Nanobody edits against the very-short-patch mismatch repair endonuclease

The target was the G-T specific very-short-patch mismatch repair endonuclease from Enterobacterales.

Target sequence: MRISQEKRSHIMRSIHSKNTKPEIIVDGILSNLDINYMAHCHSLYGKPDFLCEVYKAAIFVNGCFWHGHQCHMFRTPDSTNKYWVSKLQKNSERDIRVVSILNNLCYKVIVVWECALIGKRKLDPLVLQDCLEEWLLAGNGNCEIDSKGLKAMVSSI

Starting nanobody, numbered sequentially along the chain: ELQLVESGGGLVQAGGSLTVSCAASGRTSDIYYMGWSRQAPGKERELVAVIAWDGSTDYADTVKGRFTISRDNAKNTLYLQMNSLKPEDTAMYYCAAFPFSDDGIEYWGQGTQVTVSG

This is the structural model for those sequences.
């Protein structure tokens, strides 16, 4: 898949802003793919950050700290901080439940992790767009995008 | 090297307010999130508030609605505004910073004492 000069320029503009929210980066990428999508879908269970109904695809943009993602940006709080360990576990259980429910509604799910979008090991914006497009067009299972690229979502069950 | 120095602790009456500060110096350009923890005598350390690089915040249930975390990026200073203080808020308050670095190192200050008298 080749990215046009106009799409490349849009992607670069979306990531040049200091303190750009991860959701805004993904929004810019989706708009470059020339597909119909909805942002902030409050009517679907789990309220995905983006929904591409044509592909039955729900997209979540998750903070690595808030969702307990094991990566270079997140360190599980010290065991002496039981409140945050319990909160992260509760968030993880909710995340698993959301994916299960959406799968039962015939949606495939992708999680785009904050570490892919910001920080030292963020993906090249063109690589990120290729990962997302590959999953949207050709993927039929749940996936994640992190700083290492696209991978199948690990089922806890 | 990232260095964190807390200040602003002290004695305050129950129901009162206090702001503690944390000055960050050294390598401050790649901080991912910062937070405040507290440790009362004989208790485990508790993370009470966090603020991410994008300004999003979260709080422990025990302080939600009473405490406000904020960050002044120009001064590299983290604040915790504590309102409606209770005697159970008495603790040593520690500032923490978590850079974007690959080594996962956490940086902590030496703490500032907050004492709430009933």
């Amino acid at each position: 898949m080749r990215i046009s000069q106009e799409k490349r320029s849009h992607i670069m503009r979306s990531i040049h802003s200091k303190n750009t929210k991860p959701e805004i980066i993904v929004d810019g990428i989706l708009s470059n793919l020339d597909i119909n999508y909805m942002a902030h879908c409050h009517s679907l269970y789990g309220k995905p950050d983006f929904l591409c109904e044509v592909y039955k695809a729900a997209i979540f943009v998750n903070g690595c700290f808030w969702h307990g993602h094991q990566c270079h940006m997140f360190r599980t709080p010290d065991s002496t901080n039981k409140y945050w360990v319990s909160k992260l576990q509760k968030n993880s259980e909710r995340d698993i439940r959301v994916v299960s429910i959406l799968n039962n509604l015939c949606y495939k799910v992708i999680v785009v992790w904050e570490c892919a979008l910001i920080g030292k090991r963020k993906l090249d914006p063109l690589v990120l767009q290729d990962c997302l497009e590959e999953w949207l067009l050709a993927g039929n299972g749940n996936c994640e995008i992190d700083s290492k690229g696209l991978k199948a979502m690990v089922s806890s069950i | 090297e990232l260095q964190l120095v807390e200040s602003g602790g002290g004695l305050v009456q129950a129901g009162g307010s206090l702001t503690v500060s944390c000055a960050a110096s050294g390598r401050t350009s790649d901080i991912y999130y910062m937070g405040w923890s507290r440790q009362a005598p004989g208790k485990e350390r508790e993370l009470v508030a966090v603020i991410a690089w994008d300004g999003s915040t979260d709080y422990a249930d025990t302080v939600k609605g009473r405490f406000t975390i904020s960050r002044d990026n120009a001064k590299n200073t983290l604040y915790l505004q504590m309102n409606s203080l209770k005697p159970e808020d008495t603790a040593m308050y520690y500032c923490a910073a978590f850079p974007f670095s690959d080594d996962g190192i956490e940086y902590w200050g030496q703490g500032t004492q907050v004492t709430v008298s009933g």

Nothing was measured at the bench; all structures and effects on binding were a model's predictions.

1. The first candidate carried D30Y/Y59F, replacing Asp30 in the binder's CDR1 and Tyr59 in CDR2. The starting design could not be placed reliably on the target, so neither residue had assignable contacts. Predicted affinity was lower. The candidate's placement was also uncertain, leaving no structural explanation, and the starting design remained the parent sequence.

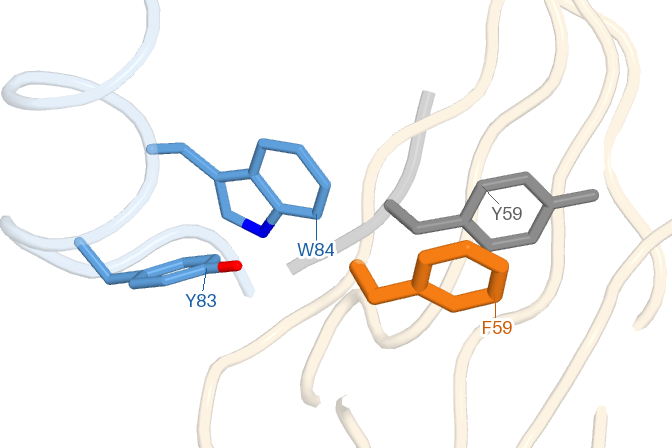
The Y59F edit, with the old side chain in gray, the new one in orange, and target Tyr83 and Trp84 in blue. Dashes in these pictures mark polar contacts in a single prediction; the text counts only contacts that most of the models share.

2. Y32M exchanged the aromatic Tyr32 of CDR1, which had no identifiable partners, for a flexible methionine. The edit was predicted to weaken binding and was dropped. Again no dependable binding mode emerged to show why.

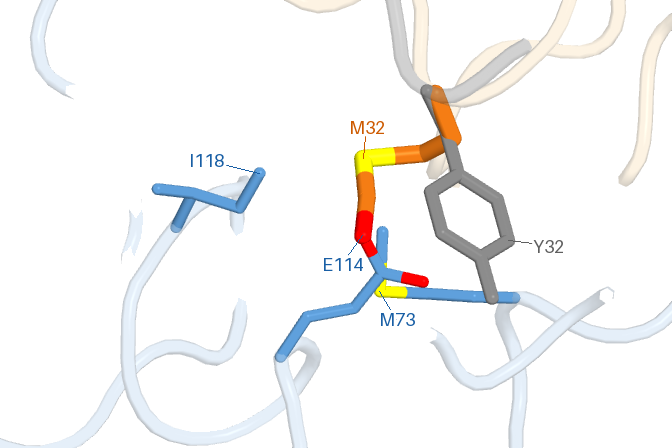
Y32M with target Met73, Glu114 and Ile118, the old binder laid onto the new pose.

3. W53Y/S56R changed Trp53 and Ser56 in CDR2, whose contacts were likewise unknown. Predicted affinity was higher, and this candidate became the parent sequence. The binder now adopted a defined pose, with Tyr53 against target Pro22 and Ile118, and Arg56 against target Trp66. Arginine's long chain and flat, charged tip can suit a tryptophan ring, and tyrosine may have fitted more easily than tryptophan at position 53, but the gain could not be assigned to either edit alone.

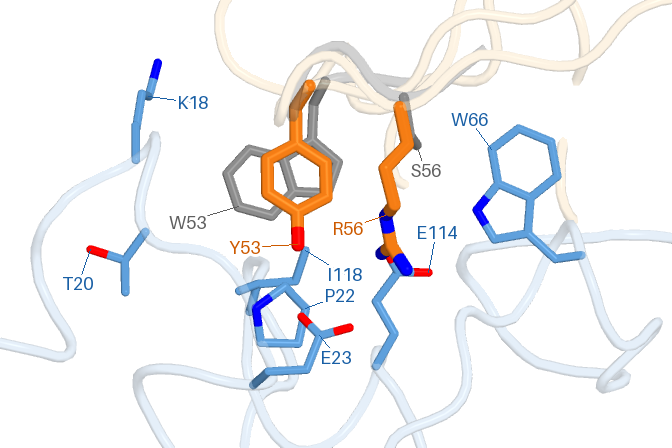
W53Y/S56R with target residues including Pro22, Trp66, Glu114 and Ile118.

4. V50W/Y53A enlarged one CDR2 side chain and shortened another. Val50 had nestled against target Phe65, Trp66 and Trp84, while Tyr53 had touched target Pro22 and Ile118. The pair was predicted to weaken binding greatly and was discarded. No reliable pose remained. Tryptophan may have crowded the aromatic cluster, alanine may have given up useful packing, or both.

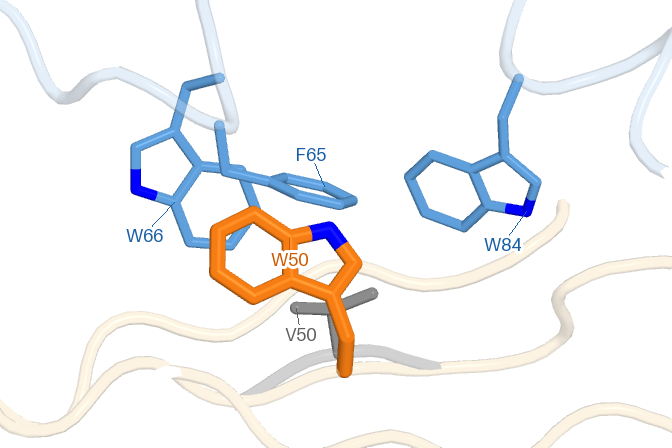
V50W laid onto the earlier design's pose, with target Phe65, Trp66 and Trp84.

5. A52V added a little bulk at Ala52 in CDR2, which had only grazed target Trp66. This candidate had higher predicted affinity and was carried forward. Val52 rested against target Phe65 and Trp66, probably filling nonpolar space that alanine had left open. CDR1 contacts shifted too: binder Tyr32 left target Gly119 for Phe65 and Glu114 and took over hydrogen bonding to Glu114 from binder Tyr33, which also lost touch with target Trp66. Some of the benefit may have come from this rearrangement.

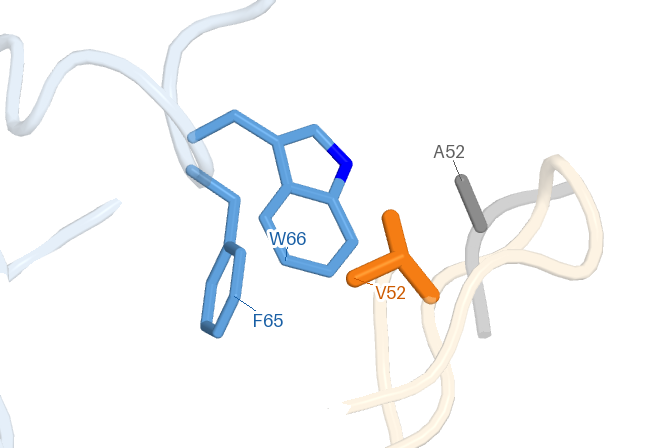
A52V with target Phe65 and Trp66.

6. S101D placed a carboxylate in CDR3, where Ser101 had lain against target Lys120. The edit was predicted to strengthen binding and joined the parent sequence. Asp101 kept that contact, hydrogen-bonded to the backbone of target Lys120 and Arg121, and bonded to Arg121 through its own backbone. Binder Asp103 also gained a main-chain hydrogen bond with target His72. Aspartate is a good acceptor for backbone amides, and its charge probably suited this basic loop.

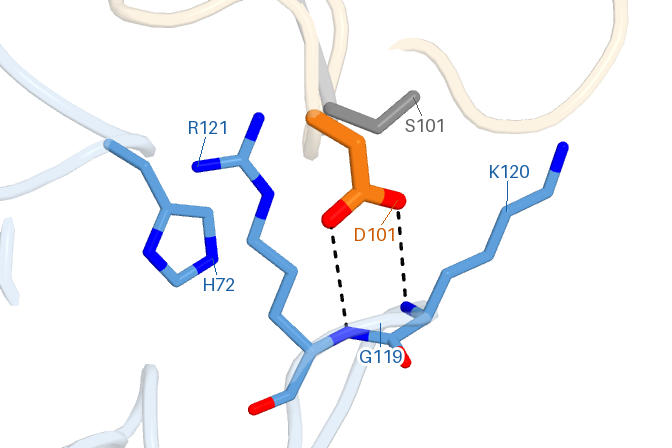
S101D with target His72, Gly119, Lys120 and Arg121.

7. V50I/D58I put isoleucine at two CDR2 positions. In the parent sequence, Val50 touched target Phe65 and Trp84, while Asp58 lay against target Trp66 and Trp84 and formed a salt bridge with Lys87. Predicted affinity was much lower, and neither edit was kept. The binder could no longer be placed with confidence. Removing the salt bridge was a plausible cause, as was extra bulk at position 50, and the paired edits could not separate them.

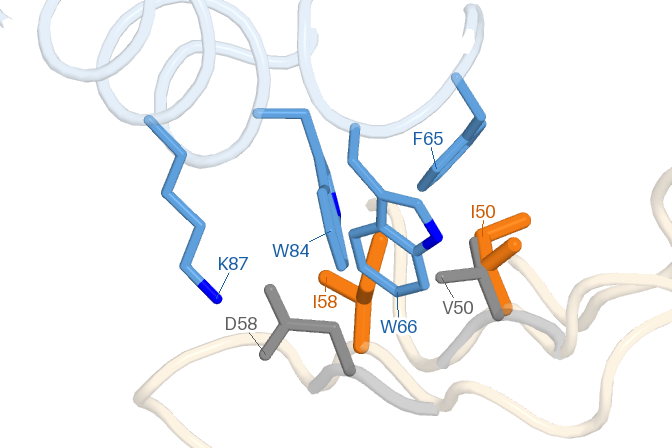
V50I/D58I laid onto the earlier design's pose, with target Phe65, Trp66, Trp84 and Lys87.

8. Y32L substituted leucine for Tyr32 in CDR1. The tyrosine had contacted target Phe65, Met73 and Glu114, hydrogen-bonding to Glu114 and to the backbone of Cys64 and Phe65. The edit was predicted to weaken binding sharply, so the parent sequence stood. Leu32 reached only target Met73. In CDR3, Asp103 and Gly104 lost their main-chain bonds with target His72, while Asp101 gained a bond to His72 but lost the one from its backbone to target Arg121. Hydrophobicity alone seemed insufficient at a position that used both the ring's reach and its hydroxyl.

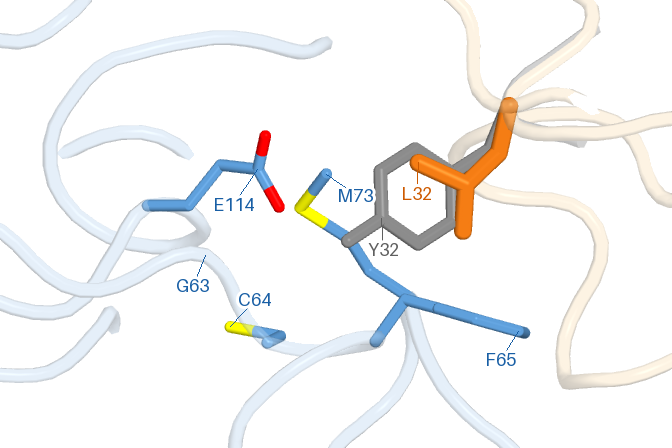
Y32L with target Gly63, Cys64, Phe65, Met73 and Glu114.

9. I31L/D101S altered Ile31 in CDR1, which had no persistent target contact, and Asp101 in CDR3, which had held the backbone of target Lys120 and Arg121. Predicted affinity came out lower, and the candidate was set aside. Ser101 merely brushed target His72. Binder Phe98 gained contact with target Met73 and binder Asp102 paired with target Arg121, but other contacts disappeared, including the main-chain bond between binder Asp103 and target His72. Since D101S reversed the edit of candidate 6, it was the likelier cause, although Leu31 was never tried alone.

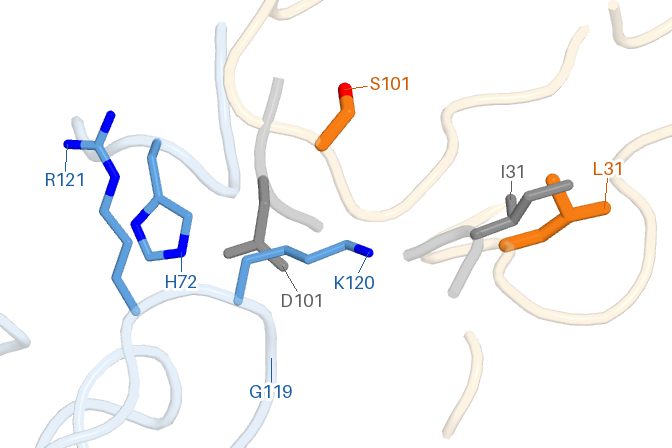
I31L/D101S with target His72, Gly119, Lys120 and Arg121.

10. D101T swapped the same aspartate, bonded to target Lys120 and Arg121, for a neutral, branched side chain. This was predicted to weaken binding, and Asp101 was retained. Thr101 made only glancing contact with target His72, and binder Asp103 and Gly104 lost their main-chain bonds to that histidine. As with serine, a hydroxyl apparently could not replace the carboxylate in securing CDR3.

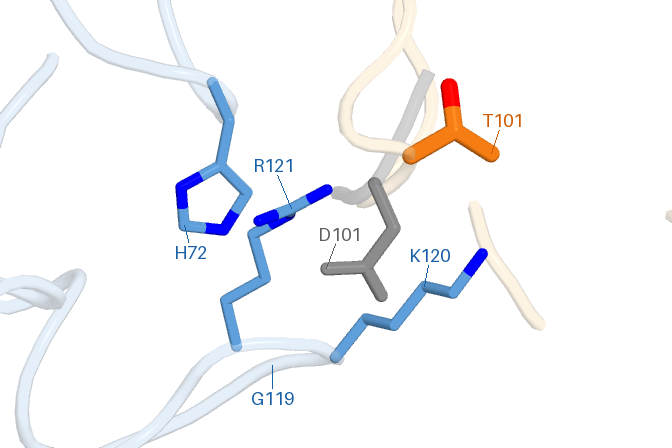
D101T with target His72, Gly119, Lys120 and Arg121.

11. T57D introduced a negative charge at Thr57 in CDR2, which had scarcely reached target Trp66. Predicted affinity was essentially unchanged, and the parent sequence kept threonine. Asp57 had the same marginal contact, suggesting that neither side chain contributed much to the interface.

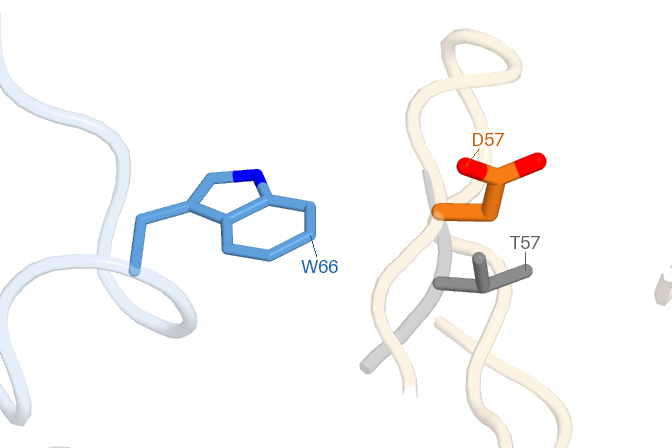
T57D with target Trp66.

12. R56W put an indole ring in place of CDR2's Arg56, which had rested on target Trp66. The candidate's predicted affinity was far lower, and it was discarded. With no trustworthy pose, contacts could not explain the loss. The rigid ring may have fitted poorly where arginine could bend, or a favorable attraction between the positive charge and target Trp66 may have been removed.

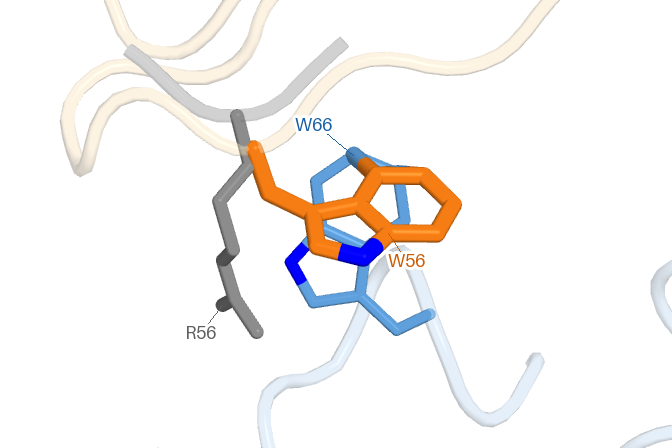
R56W with target Trp66.

13. F100Y/D101W changed neighboring CDR3 residues. Phe100 had sat against target Met73 and Ile118, and Asp101 had hydrogen-bonded to target Lys120 and Arg121. Together the edits were predicted to weaken binding, and neither was adopted. Tyr100 preserved the ring's contacts and added target Gly119, whereas Trp101 hardly met target Lys120. Among other shifts, binder Asp103 gained a salt bridge to target Lys120 but lost its main-chain bond with target His72. Loss of the carboxylate fitted the other results at position 101, though the effect of Tyr100 remained unresolved.

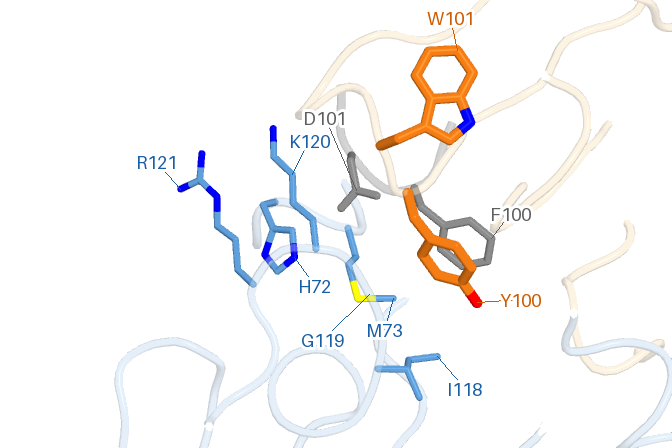
F100Y/D101W with target residues including Met73, Ile118, Lys120 and Arg121.

14. D103R/G104K brought positive charges into CDR3. Asp103 and Gly104 had both made main-chain hydrogen bonds with target His72, and Asp103 had formed a salt bridge with target Arg121. Predicted affinity was lower by a wide margin, leaving the parent sequence in place. The pose became uncertain. Repulsion from target Lys120 and Arg121 was a reasonable explanation, but replacing glycine could also have restricted the loop's shape.

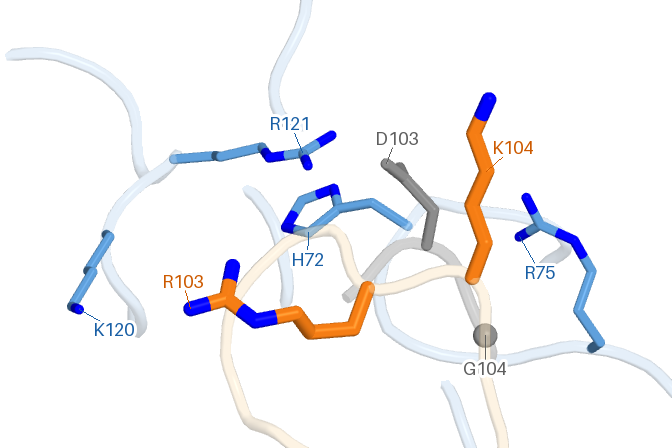
D103R/G104K laid onto the earlier design's pose, with target His72, Arg75, Lys120 and Arg121.

15. F98K/I105P replaced Phe98 and Ile105, toward either end of CDR3; neither had touched the target consistently. The pair was predicted to strengthen binding and was kept. Lys98 hydrogen-bonded to the backbone of target His72 and lay along Met73, while Pro105 made no lasting contact. Binder Tyr33 lost contact with target Phe74, and the backbones of binder Asp101 and Asp103 lost their bonds to target Arg121 and His72, respectively. Lysine may have compensated by combining a nonpolar stem with a hydrogen-bond donor, and proline may have stiffened the loop, but neither edit was tried alone.

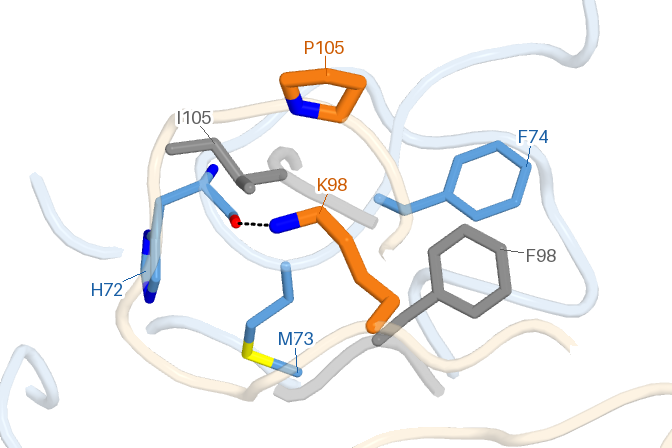
F98K/I105P with target His72, Met73 and Phe74.

The best design overall was candidate 15, which carried A52V/W53Y/S56R/F98K/S101D/I105P. Its predicted affinity was far higher than that of the starting design, and its interface was modelled with confidence.

Final sequence: ELQLVESGGGLVQAGGSLTVSCAASGRTSDIYYMGWSRQAPGKERELVAVIVYDGRTDYADTVKGRFTISRDNAKNTLYLQMNSLKPEDTAMYYCAAKPFDDDGPEYWGQGTQVTVSG

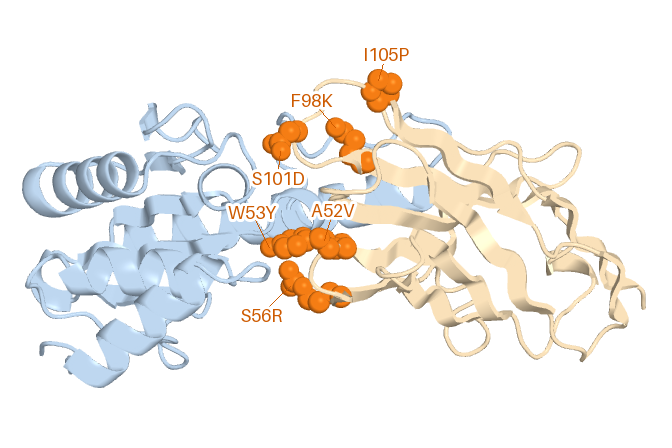
The whole final complex, with the target in pale blue, the binder in pale orange and the side chains that differ from the start as orange spheres.

Against the target's aromatic patch of Phe65, Trp66 and Trp84, the predictions favored compact nonpolar side chains, binder Val50 and Val52, supported by framework Leu47. At the edges they favored a long, basic Arg56 against target Trp66 and retained an acidic Asp58 opposite target Lys87. Near target Glu114, the preferred design used rings that could also hydrogen-bond: binder Tyr32, which mattered greatly when edited alone, and Tyr53, whose contribution was never isolated.

In CDR3, the predictions favored acidic residues facing target Lys120 and Arg121, most clearly Asp101 and probably Asp103. Binder Phe100 supplied a nonpolar ring against target Met73 and Ile118, and Lys98, introduced with Pro105, offered a donor to the backbone of target His72.

The predictions argued against leucine or methionine at binder position 32, tryptophan at 56, and giving up the carboxylate at 101. Less directly, because the edits came in pairs, they also disfavored enlarging Val50, shortening Tyr53, making position 58 nonpolar, and putting positive charge at 103 and 104.